Q: What is the target, and where does the binder sit?

A: It is PtuB, the HNH endonuclease effector of the retron Ec78 anti-phage system, from the Acinetobacter calcoaceticus/baumannii complex. A 64-residue minibinder is modelled against a mostly helical site near its C-terminus. All structures and binding effects here are computed, not measured.

Q: The target sequence is: MRSLSRINEAPRLLERLKRKNVAWKLIGEANKNEISQAILVFQGQYCAYCEASLINNKHIEHFAKRSEFPKKIYEWDNLFLSCESKVHCGHFKDNINLSKYASVYDYRSLIKPDVDNPSDFLFFSISGEVLPKKGIDKGLQDKAELTINVFNLNEEGLKNIRSGILSSNKEIVKYIYSLDDDLETAKLLEEYKQYYSKQPYSTALLDLLLNTPEARV

The starting binder is: SEARREAVERSKQNATILSEETLTKLHRYLRRQVRENPSEDVEIAMEAAFAMLPPSAQRALLAE

Predicted complex (target, then binder):
């Protein structure tokens, strides 16, 4: 999960829609596209939660879901973009009460990627699992666990995608750390930090590059 | 495989981020690894690095 910063202003459109009390289903594609374009400025083309590519694979995500929090529908700070999966991320969260094993949760207890730094809570195993970061306080661990479960971030297909990406990049990481020249190593680490930061699943790739000693051998 | 195709496609989309020098050196390393310690993962990584190079650099590497 990426750390996000709302560097741009909220679209004025949101205040108009709120003031006129427009129902979400009636805002139309032009207004949805304007809102989506504004979110893309600070979020990029990556799912707010799983970091999947959003190309032909996005919807406007309400962090506090619309059915329970109608007063938050047009709040800028409540809006992200999520992938279209039904089995993880925004759609899974919004339907968690329909899940066989779902319990009631409080959205305030989830990692919020524009306020929290998700790397303080989460890490990735070399096998592609997302896990609570080791050595964090119980309250932070509970928040990490709830977030993983509510968004279903270890869904089998999602784990398999991360596993394949990490497996194919592990040899590159071994190469970078095999160099005898500290200046060349530092140069390649910087190039790959920039490269991986612009990929889908960037936080897993950056964790492999920087925080996974077992990938270096 | 699907993982192989996905890696190559992403590499083409981001070909301007890594330097040609880095990609050339990486491809030579991975080519040696394919010969000495073959695996699907090493082949995927080698092909992704090659796909990110401009055609002139690709031709030079194939001529080696």
């Amino acid at each position: 999960m990426r750390s996000l910063s709302r560097i741009n202003e909220a679209p004025r459109l949101l205040e108009r829609l709120k003031r006129k009390n427009v129902a979400w289903k009636l805002i139309g594609e032009a207004n949805k596209n304007e809102i989506s374009q504004a979110i893309l400025v600070f979020q990029g083309q990556y799912c707010a939660y799983c970091e999947a590519s959003l190309i032909n694979n996005k919807h406007i995500e309400h962090f506090a879901k619309r059915s329970e929090f109608p007063k938050k529908i047009y709040e800028w700070d409540n809006l992200f973009l999520s992938c279209e999966s039904k089995v993880h991320c925004g759609h899974f969260k919004d339907n968690i009460n329909l899940s066989k094993y779902a319990s009631v949760y409080d959205y305030r207890s989830l990692i919020k990627p524009d306020v929290d730094n998700p790397s303080d809570f989460l890490f990735f195993s070399i096998s592609g699992e997302v896990l609570p970061k080791k050595g964090i306080d119980k309250g932070l661990q509970d928040k990490a666990e709830l977030t993983i479960n509510v968004f279903n971030l270890n869904e089998e297909g999602l784990k398999n995608i991360r596993s394949g990406i990490l497996s194919s990049n592990k040899e590159i990481v071994k190469y970078i750390y095999s160099l005898d020249d500290d200046l060349e190593t530092a140069k390649l680490l910087e190039e790959y930090k920039q490269y991986y930061s612009k990929q889908p699943y960037s936080t897993a790739l950056l964790d492999l590059l920087l925080n996974t000693p077992e990938a270096r051998v | 495989s699907e993982a192989r195709r996905e890696a190559v496609e992403r590499s083409k989309q981001n070909a301007t981020i890594l330097s040609e020098e880095t990609l050339t050196k990486l491809h030579r390393y991975l080519r040696r690894q394919v010969r000495e310690n073959p695996s699907e993962d090493v082949e995927i990584a080698m092909e992704a690095a090659f796909a990110m190079l401009p055609p002139s650099a690709q031709r030079a590497l194939l001529a080696e």

How do they meet?

A: The binder's loop residues Ile17 and Leu18 lie against target Tyr195. Its second helix covers target Ile172 and Tyr175, and its third reaches Ser167 and Ser168. Throughout, residues numbered above 64 are the target's, and the others named are the binder's.

Q: Does the variant with Gln33Ser and Asp41Tyr bind more tightly or more loosely than the start?

A: Far more tightly, by prediction. In helix 2, Ser33 hydrogen-bonds to target Glu171, which glutamine only grazed. In helix 3, Tyr41 gives up aspartate's hydrogen bond to Ser167 but lies across both Ser167 and Ser168. Both edits carry forward.

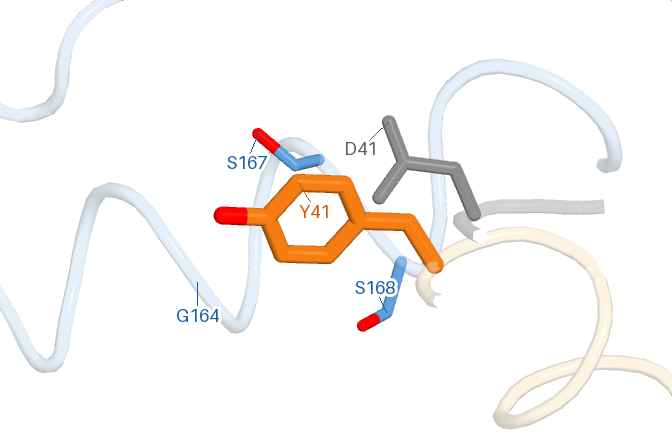
Asp41Tyr beside target Gly164, Ser167 and Ser168, with the old side chain gray, the new one orange and target residues blue. Here and below, any dashes link polar atoms that lie close in one sampled model; some don't hold up in repeat predictions, and the text doesn't count them.

Q: Up, down or flat: how does the reversal Tyr41Asp affect binding?

A: Predicted binding goes down, so tyrosine stays. Aspartate regains the Ser167 hydrogen bond and touches both serines, which suggests that a broad, neutral ring suits this uncharged patch better than a carboxylate.

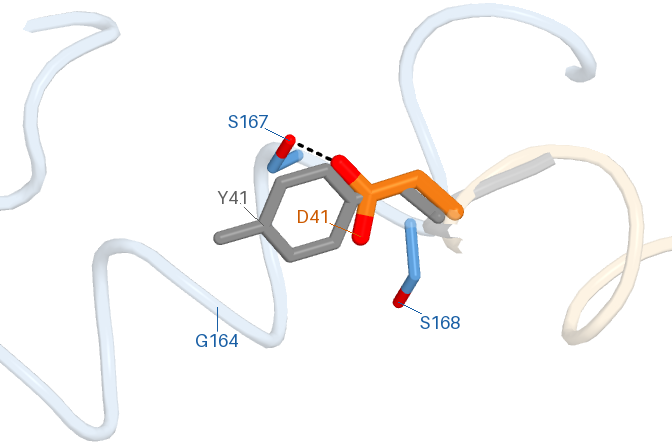
Tyr41Asp beside target Gly164, Ser167 and Ser168.

Q: Verdict on Ala45Phe with Met52Phe?

A: Strongly detrimental in the model. These helix 3 positions touched target Ile172 and Tyr195, respectively, and the variant cannot be placed reliably. The rigid rings may crowd the interface, but neither is tested alone.

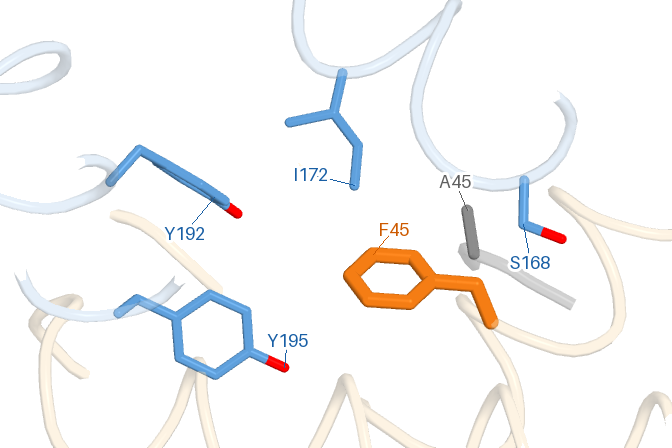
Ala45Phe laid onto the earlier pose, near target Ser168, Ile172, Tyr192 and Tyr195.

Q: Tighter or looser with Ile17Val, Glu21Gln, Tyr29Ile and Ile44His?

A: Predicted to be much looser than the best design so far. Position 21 loses its charge and its salt bridge to target Lys187, and position 29 its hydrogen bond to Glu171. The binder sits differently, with Val17 against Lys187 and His44 against Tyr195.

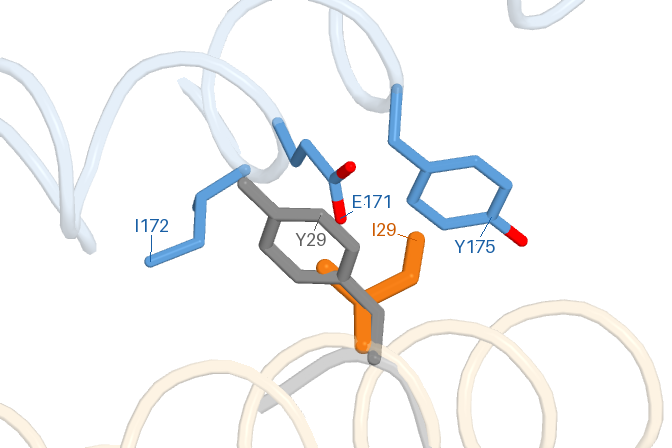
Tyr29Ile near target Glu171, Ile172 and Tyr175, with the old binder laid onto the new pose.

Q: Up, down or flat for Asn14Gln, Ile17Phe, Glu21Trp and Leu30Ser?

A: Sharply down, as computed. Trp21 trades the Lys187 salt bridge for packing against target Glu184, Lys187 and Leu188, while the small Ser30 lets go of Glu171. The binder shifts, and Leu18 and Leu26 leave Tyr195 and Ile172. The added aromatic surface apparently cannot compensate.

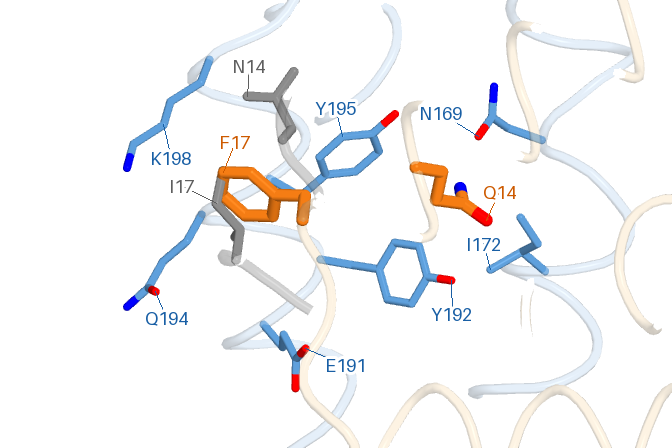
Ile17Phe and Asn14Gln near target Tyr192, Tyr195 and Lys198.

Q: Verdict on Asn14Trp, Ile17Tyr, Tyr29Phe and Leu30Tyr?

A: Highly detrimental by prediction, with no dependable arrangement of the complex. Phe29 lacks the hydroxyl for bonding to target Glu171, and the other edits add bulk where the binder met Tyr195 and Glu171. Any could contribute.

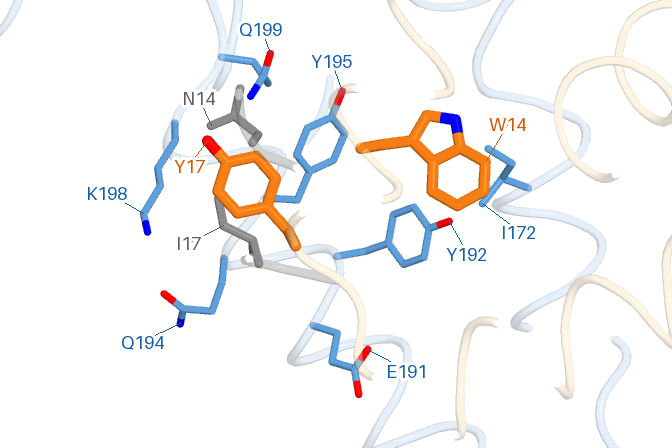
Ile17Tyr and Asn14Trp near target Gln194, Tyr195 and Lys198.

Q: Does Leu18Tyr alone tighten or loosen binding?

A: It is expected to loosen it greatly. Leucine nestled among target Glu191, Tyr192 and Tyr195, and with tyrosine the binder's placement becomes uncertain. The spot probably cannot accommodate a longer, rigid side chain with a polar tip.

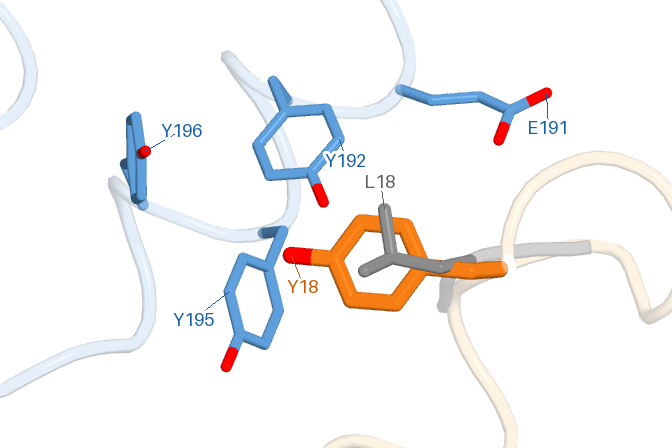
Leu18Tyr laid onto the earlier pose, among target Glu191, Tyr192, Tyr195 and Tyr196.

Q: Up, down or flat for Ser19Lys with Ile44Asn?

A: Flat in the prediction, so neither is kept. Loop position 19 bonds to target Glu191 through its backbone, which lysine does too. Asn44 only brushes Ser168, where isoleucine packed, suggesting that this contact matters little.

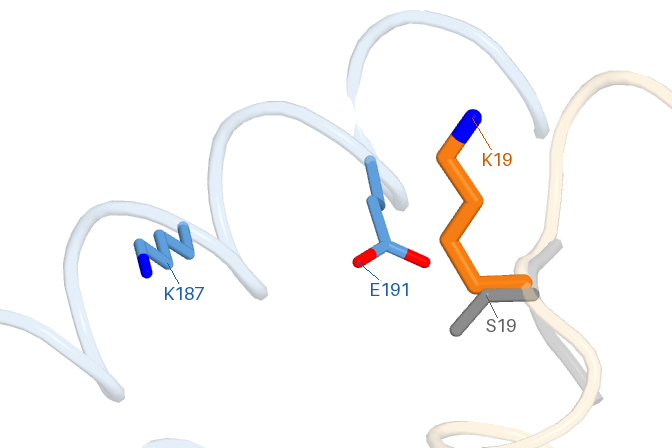
Ser19Lys beside target Lys187 and Glu191.

Q: Verdict on Asn14Tyr?

A: Beneficial, as modelled, and it becomes the best design so far. In helix 1, asparagine rested on target Tyr195; the larger tyrosine reaches Ile165 and Asn169 and makes a backbone hydrogen bond to Tyr192. The binder shifts, and Arg10 leaves Pro200 to hydrogen-bond with Ser168 and the backbone of Gly164. The gain plausibly comes from both the ring and this new seating.

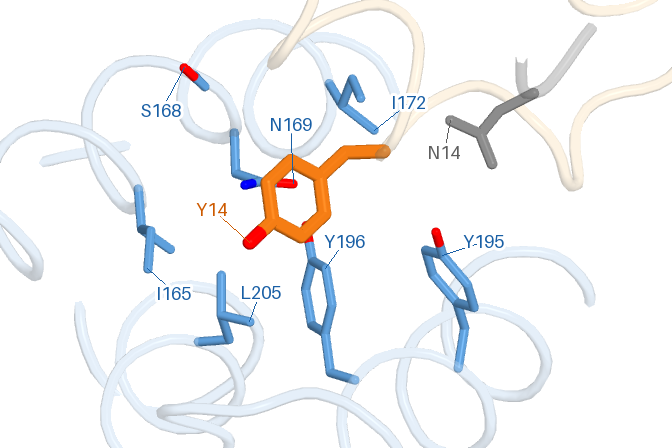
Asn14Tyr near target Ile165, Asn169 and Tyr195, with the old binder laid onto the new pose.

Q: Tighter or looser with Arg10Ser and Leu18Phe?

A: Far looser, the model predicts. Serine lacks arginine's reach, and the bonds to target Gly164 and Ser168 vanish. Phe18 adds Glu191 and Tyr195 to leucine's Tyr192 contact, but the binder moves and Tyr14 loses Asn169 and its Tyr192 bond.

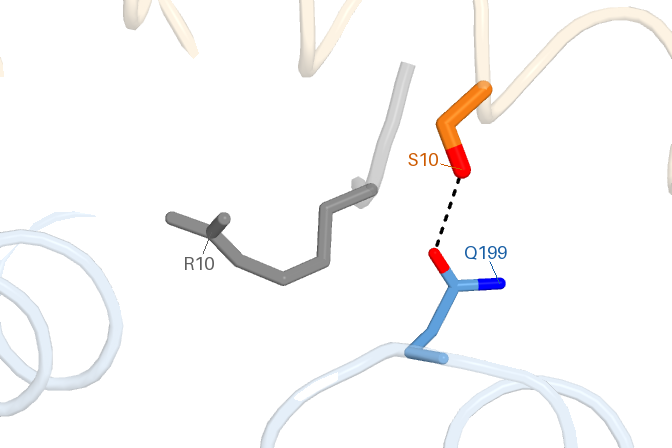
Arg10Ser near target Gln199, with the old binder laid onto the new pose.

Q: Up, down or flat for Tyr41Asp, now with Tyr14 present?

A: Steeply down in predicted binding. Aspartate still touches target Ser167 and adds Ser168, but the binder shifts and Arg10 loses its bonds to Gly164 and Ser168. The cost seems to arise largely away from the edit.

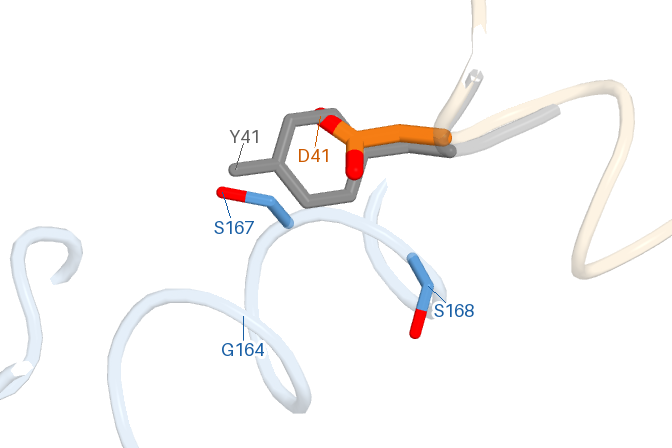
Tyr41Asp near target Gly164, Ser167 and Ser168, with the old binder laid onto the new pose.

Q: Verdict on Arg10Ile, Tyr14Met, Ala15Tyr and Leu18Lys?

A: Computed to be very detrimental, with no trustworthy pose. The edits remove Arg10's hydrogen-bonding group and Tyr14's ring, add bulk near target Ile172, and put a charge where leucine met Tyr192. Their effects cannot be separated.

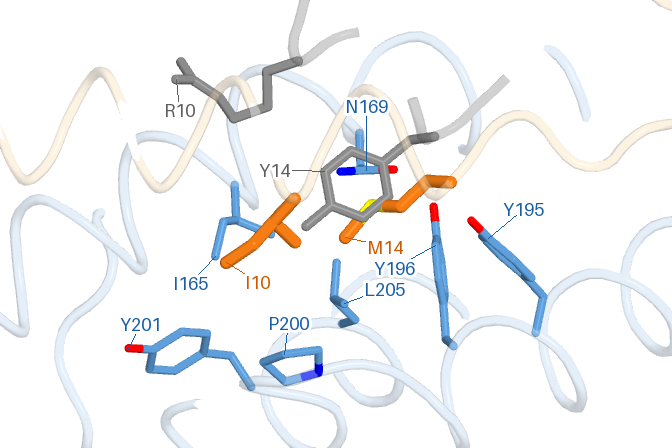
Tyr14Met and Arg10Ile near target Ile165, Asn169, Tyr195 and Pro200.

Q: Tighter or looser with Thr16Ser, Lys25Leu, Tyr29Leu and Ala45Ile?

A: Much looser by prediction, and the new contacts are too uncertain to read. Thr16 skimmed target Tyr195, Lys25 paired with Glu184, Tyr29 lay on Tyr175 and Ser178, and Ala45 touched Glu171. Leucine cannot keep that salt bridge, which is one possible cause.

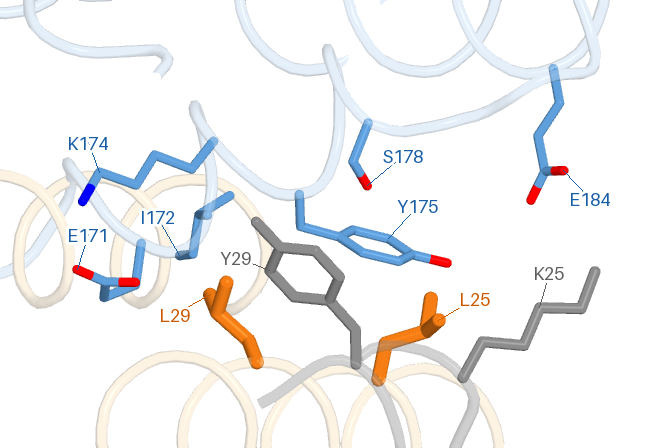
Tyr29Leu and Lys25Leu laid onto the earlier pose, near target Tyr175, Ser178 and Glu184.

Q: Up, down or flat for Ala3Gln, Ser11Thr, Tyr41Asp and Met46Ser?

A: Up, the model predicts, and all four carry forward. Thr11 hydrogen-bonds to target Ser168, which serine hardly reached. Position 41 leaves Ser167, its aspartate finding a salt bridge with Lys170. Positions 3 and 46 make no lasting target contact before or after. Since Tyr41Asp alone hurt this same design, something among the other edits changes the result, perhaps by helping the carboxylate reach a positive partner.

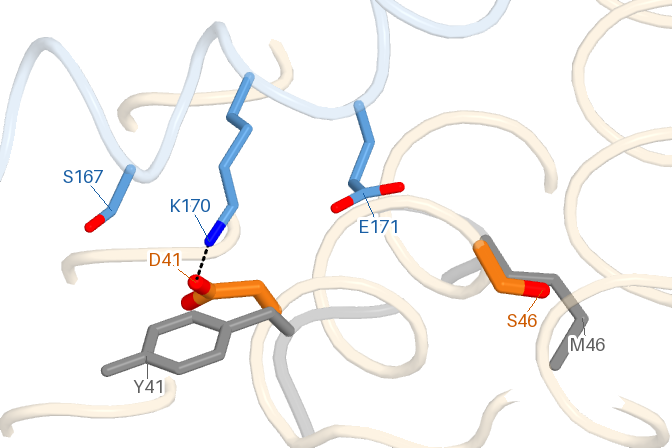
Tyr41Asp and Met46Ser with target Ser167, Lys170 and Glu171.

Q: Verdict on Tyr14Ile with Ile17Phe?

A: Strongly detrimental, as predicted. Phe17 keeps isoleucine's neighbours, while Ile14 loses target Ile165 and touches Ile172 and Tyr195 instead. Arg10 also comes away from Gly164 and Ile165, hinting that Tyr14 helps seat it, though Phe17 may share the blame.

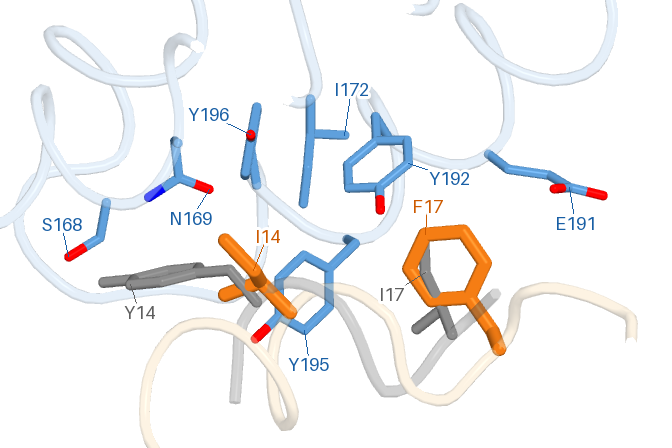
Tyr14Ile and Ile17Phe near target Asn169, Ile172, Glu191, Tyr192 and Tyr195.

Q: Does Ile17Gly bind more tightly or more loosely?

A: Far more loosely in the model. Glycine has no side chain to cover target Glu191, Tyr192 and Tyr195, and it may make the loop floppier. Tyr14 also loses its backbone bond to Tyr192.

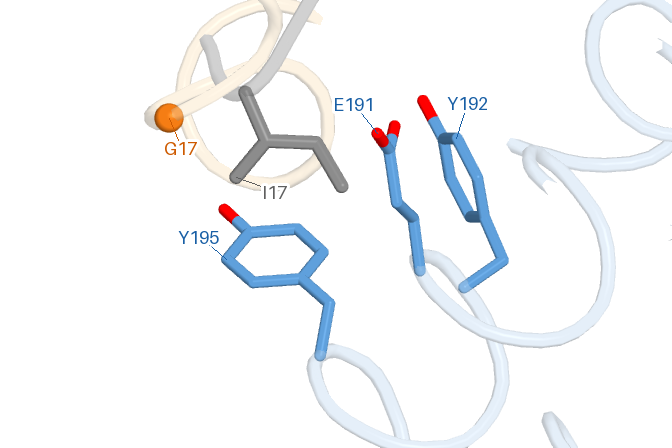
Ile17Gly beside target Glu191, Tyr192 and Tyr195.

Q: Which design is best overall?

A: The one carrying Ala3Gln, Ser11Thr, Asn14Tyr, Gln33Ser and Met46Ser, with position 41 back at aspartate. It is predicted to bind far better than the start, through a confidently modelled interface.

Its sequence is: SEQRREAVERTKQYATILSEETLTKLHRYLRRSVRENPSEDVEIASEAAFAMLPPSAQRALLAE

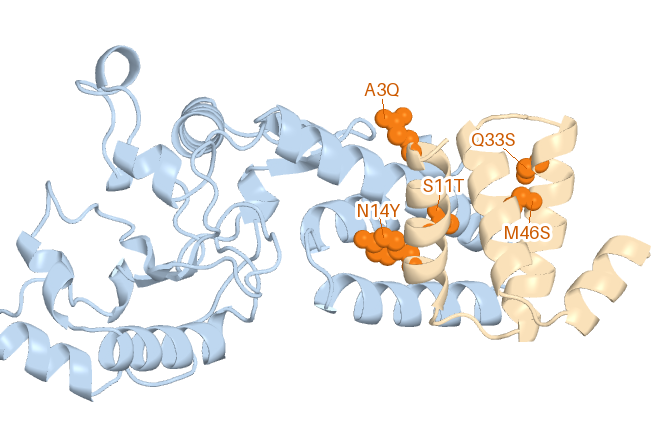
The final complex, with the target pale blue, the binder pale orange and side chains that differ from the start as orange spheres.

Q: What does this target want from a binder?

A: In helix 1, the predictions favor tyrosine at 14 against target Ile165 and Asn169, a long hydrogen-bonding arginine at 10 reaching Gly164 and Ser168, and possibly threonine at 11. In the loop, they favor the aliphatic Ile17 and Leu18 on the patch around Tyr192.

Helix 2 supplies positive Lys25 for target Glu184, with Leu26 and Tyr29 covering Tyr175, though none is tested alone. Position 41 depends on context: tyrosine is favored beside Ser167, while aspartate appears acceptable when it reaches Lys170.

The predictions argue against glycine at 17 and tyrosine at 18. Less directly, they disfavor replacing Arg10 or Tyr14, putting rings at 17, enlarging Ala45 or removing Lys25's charge.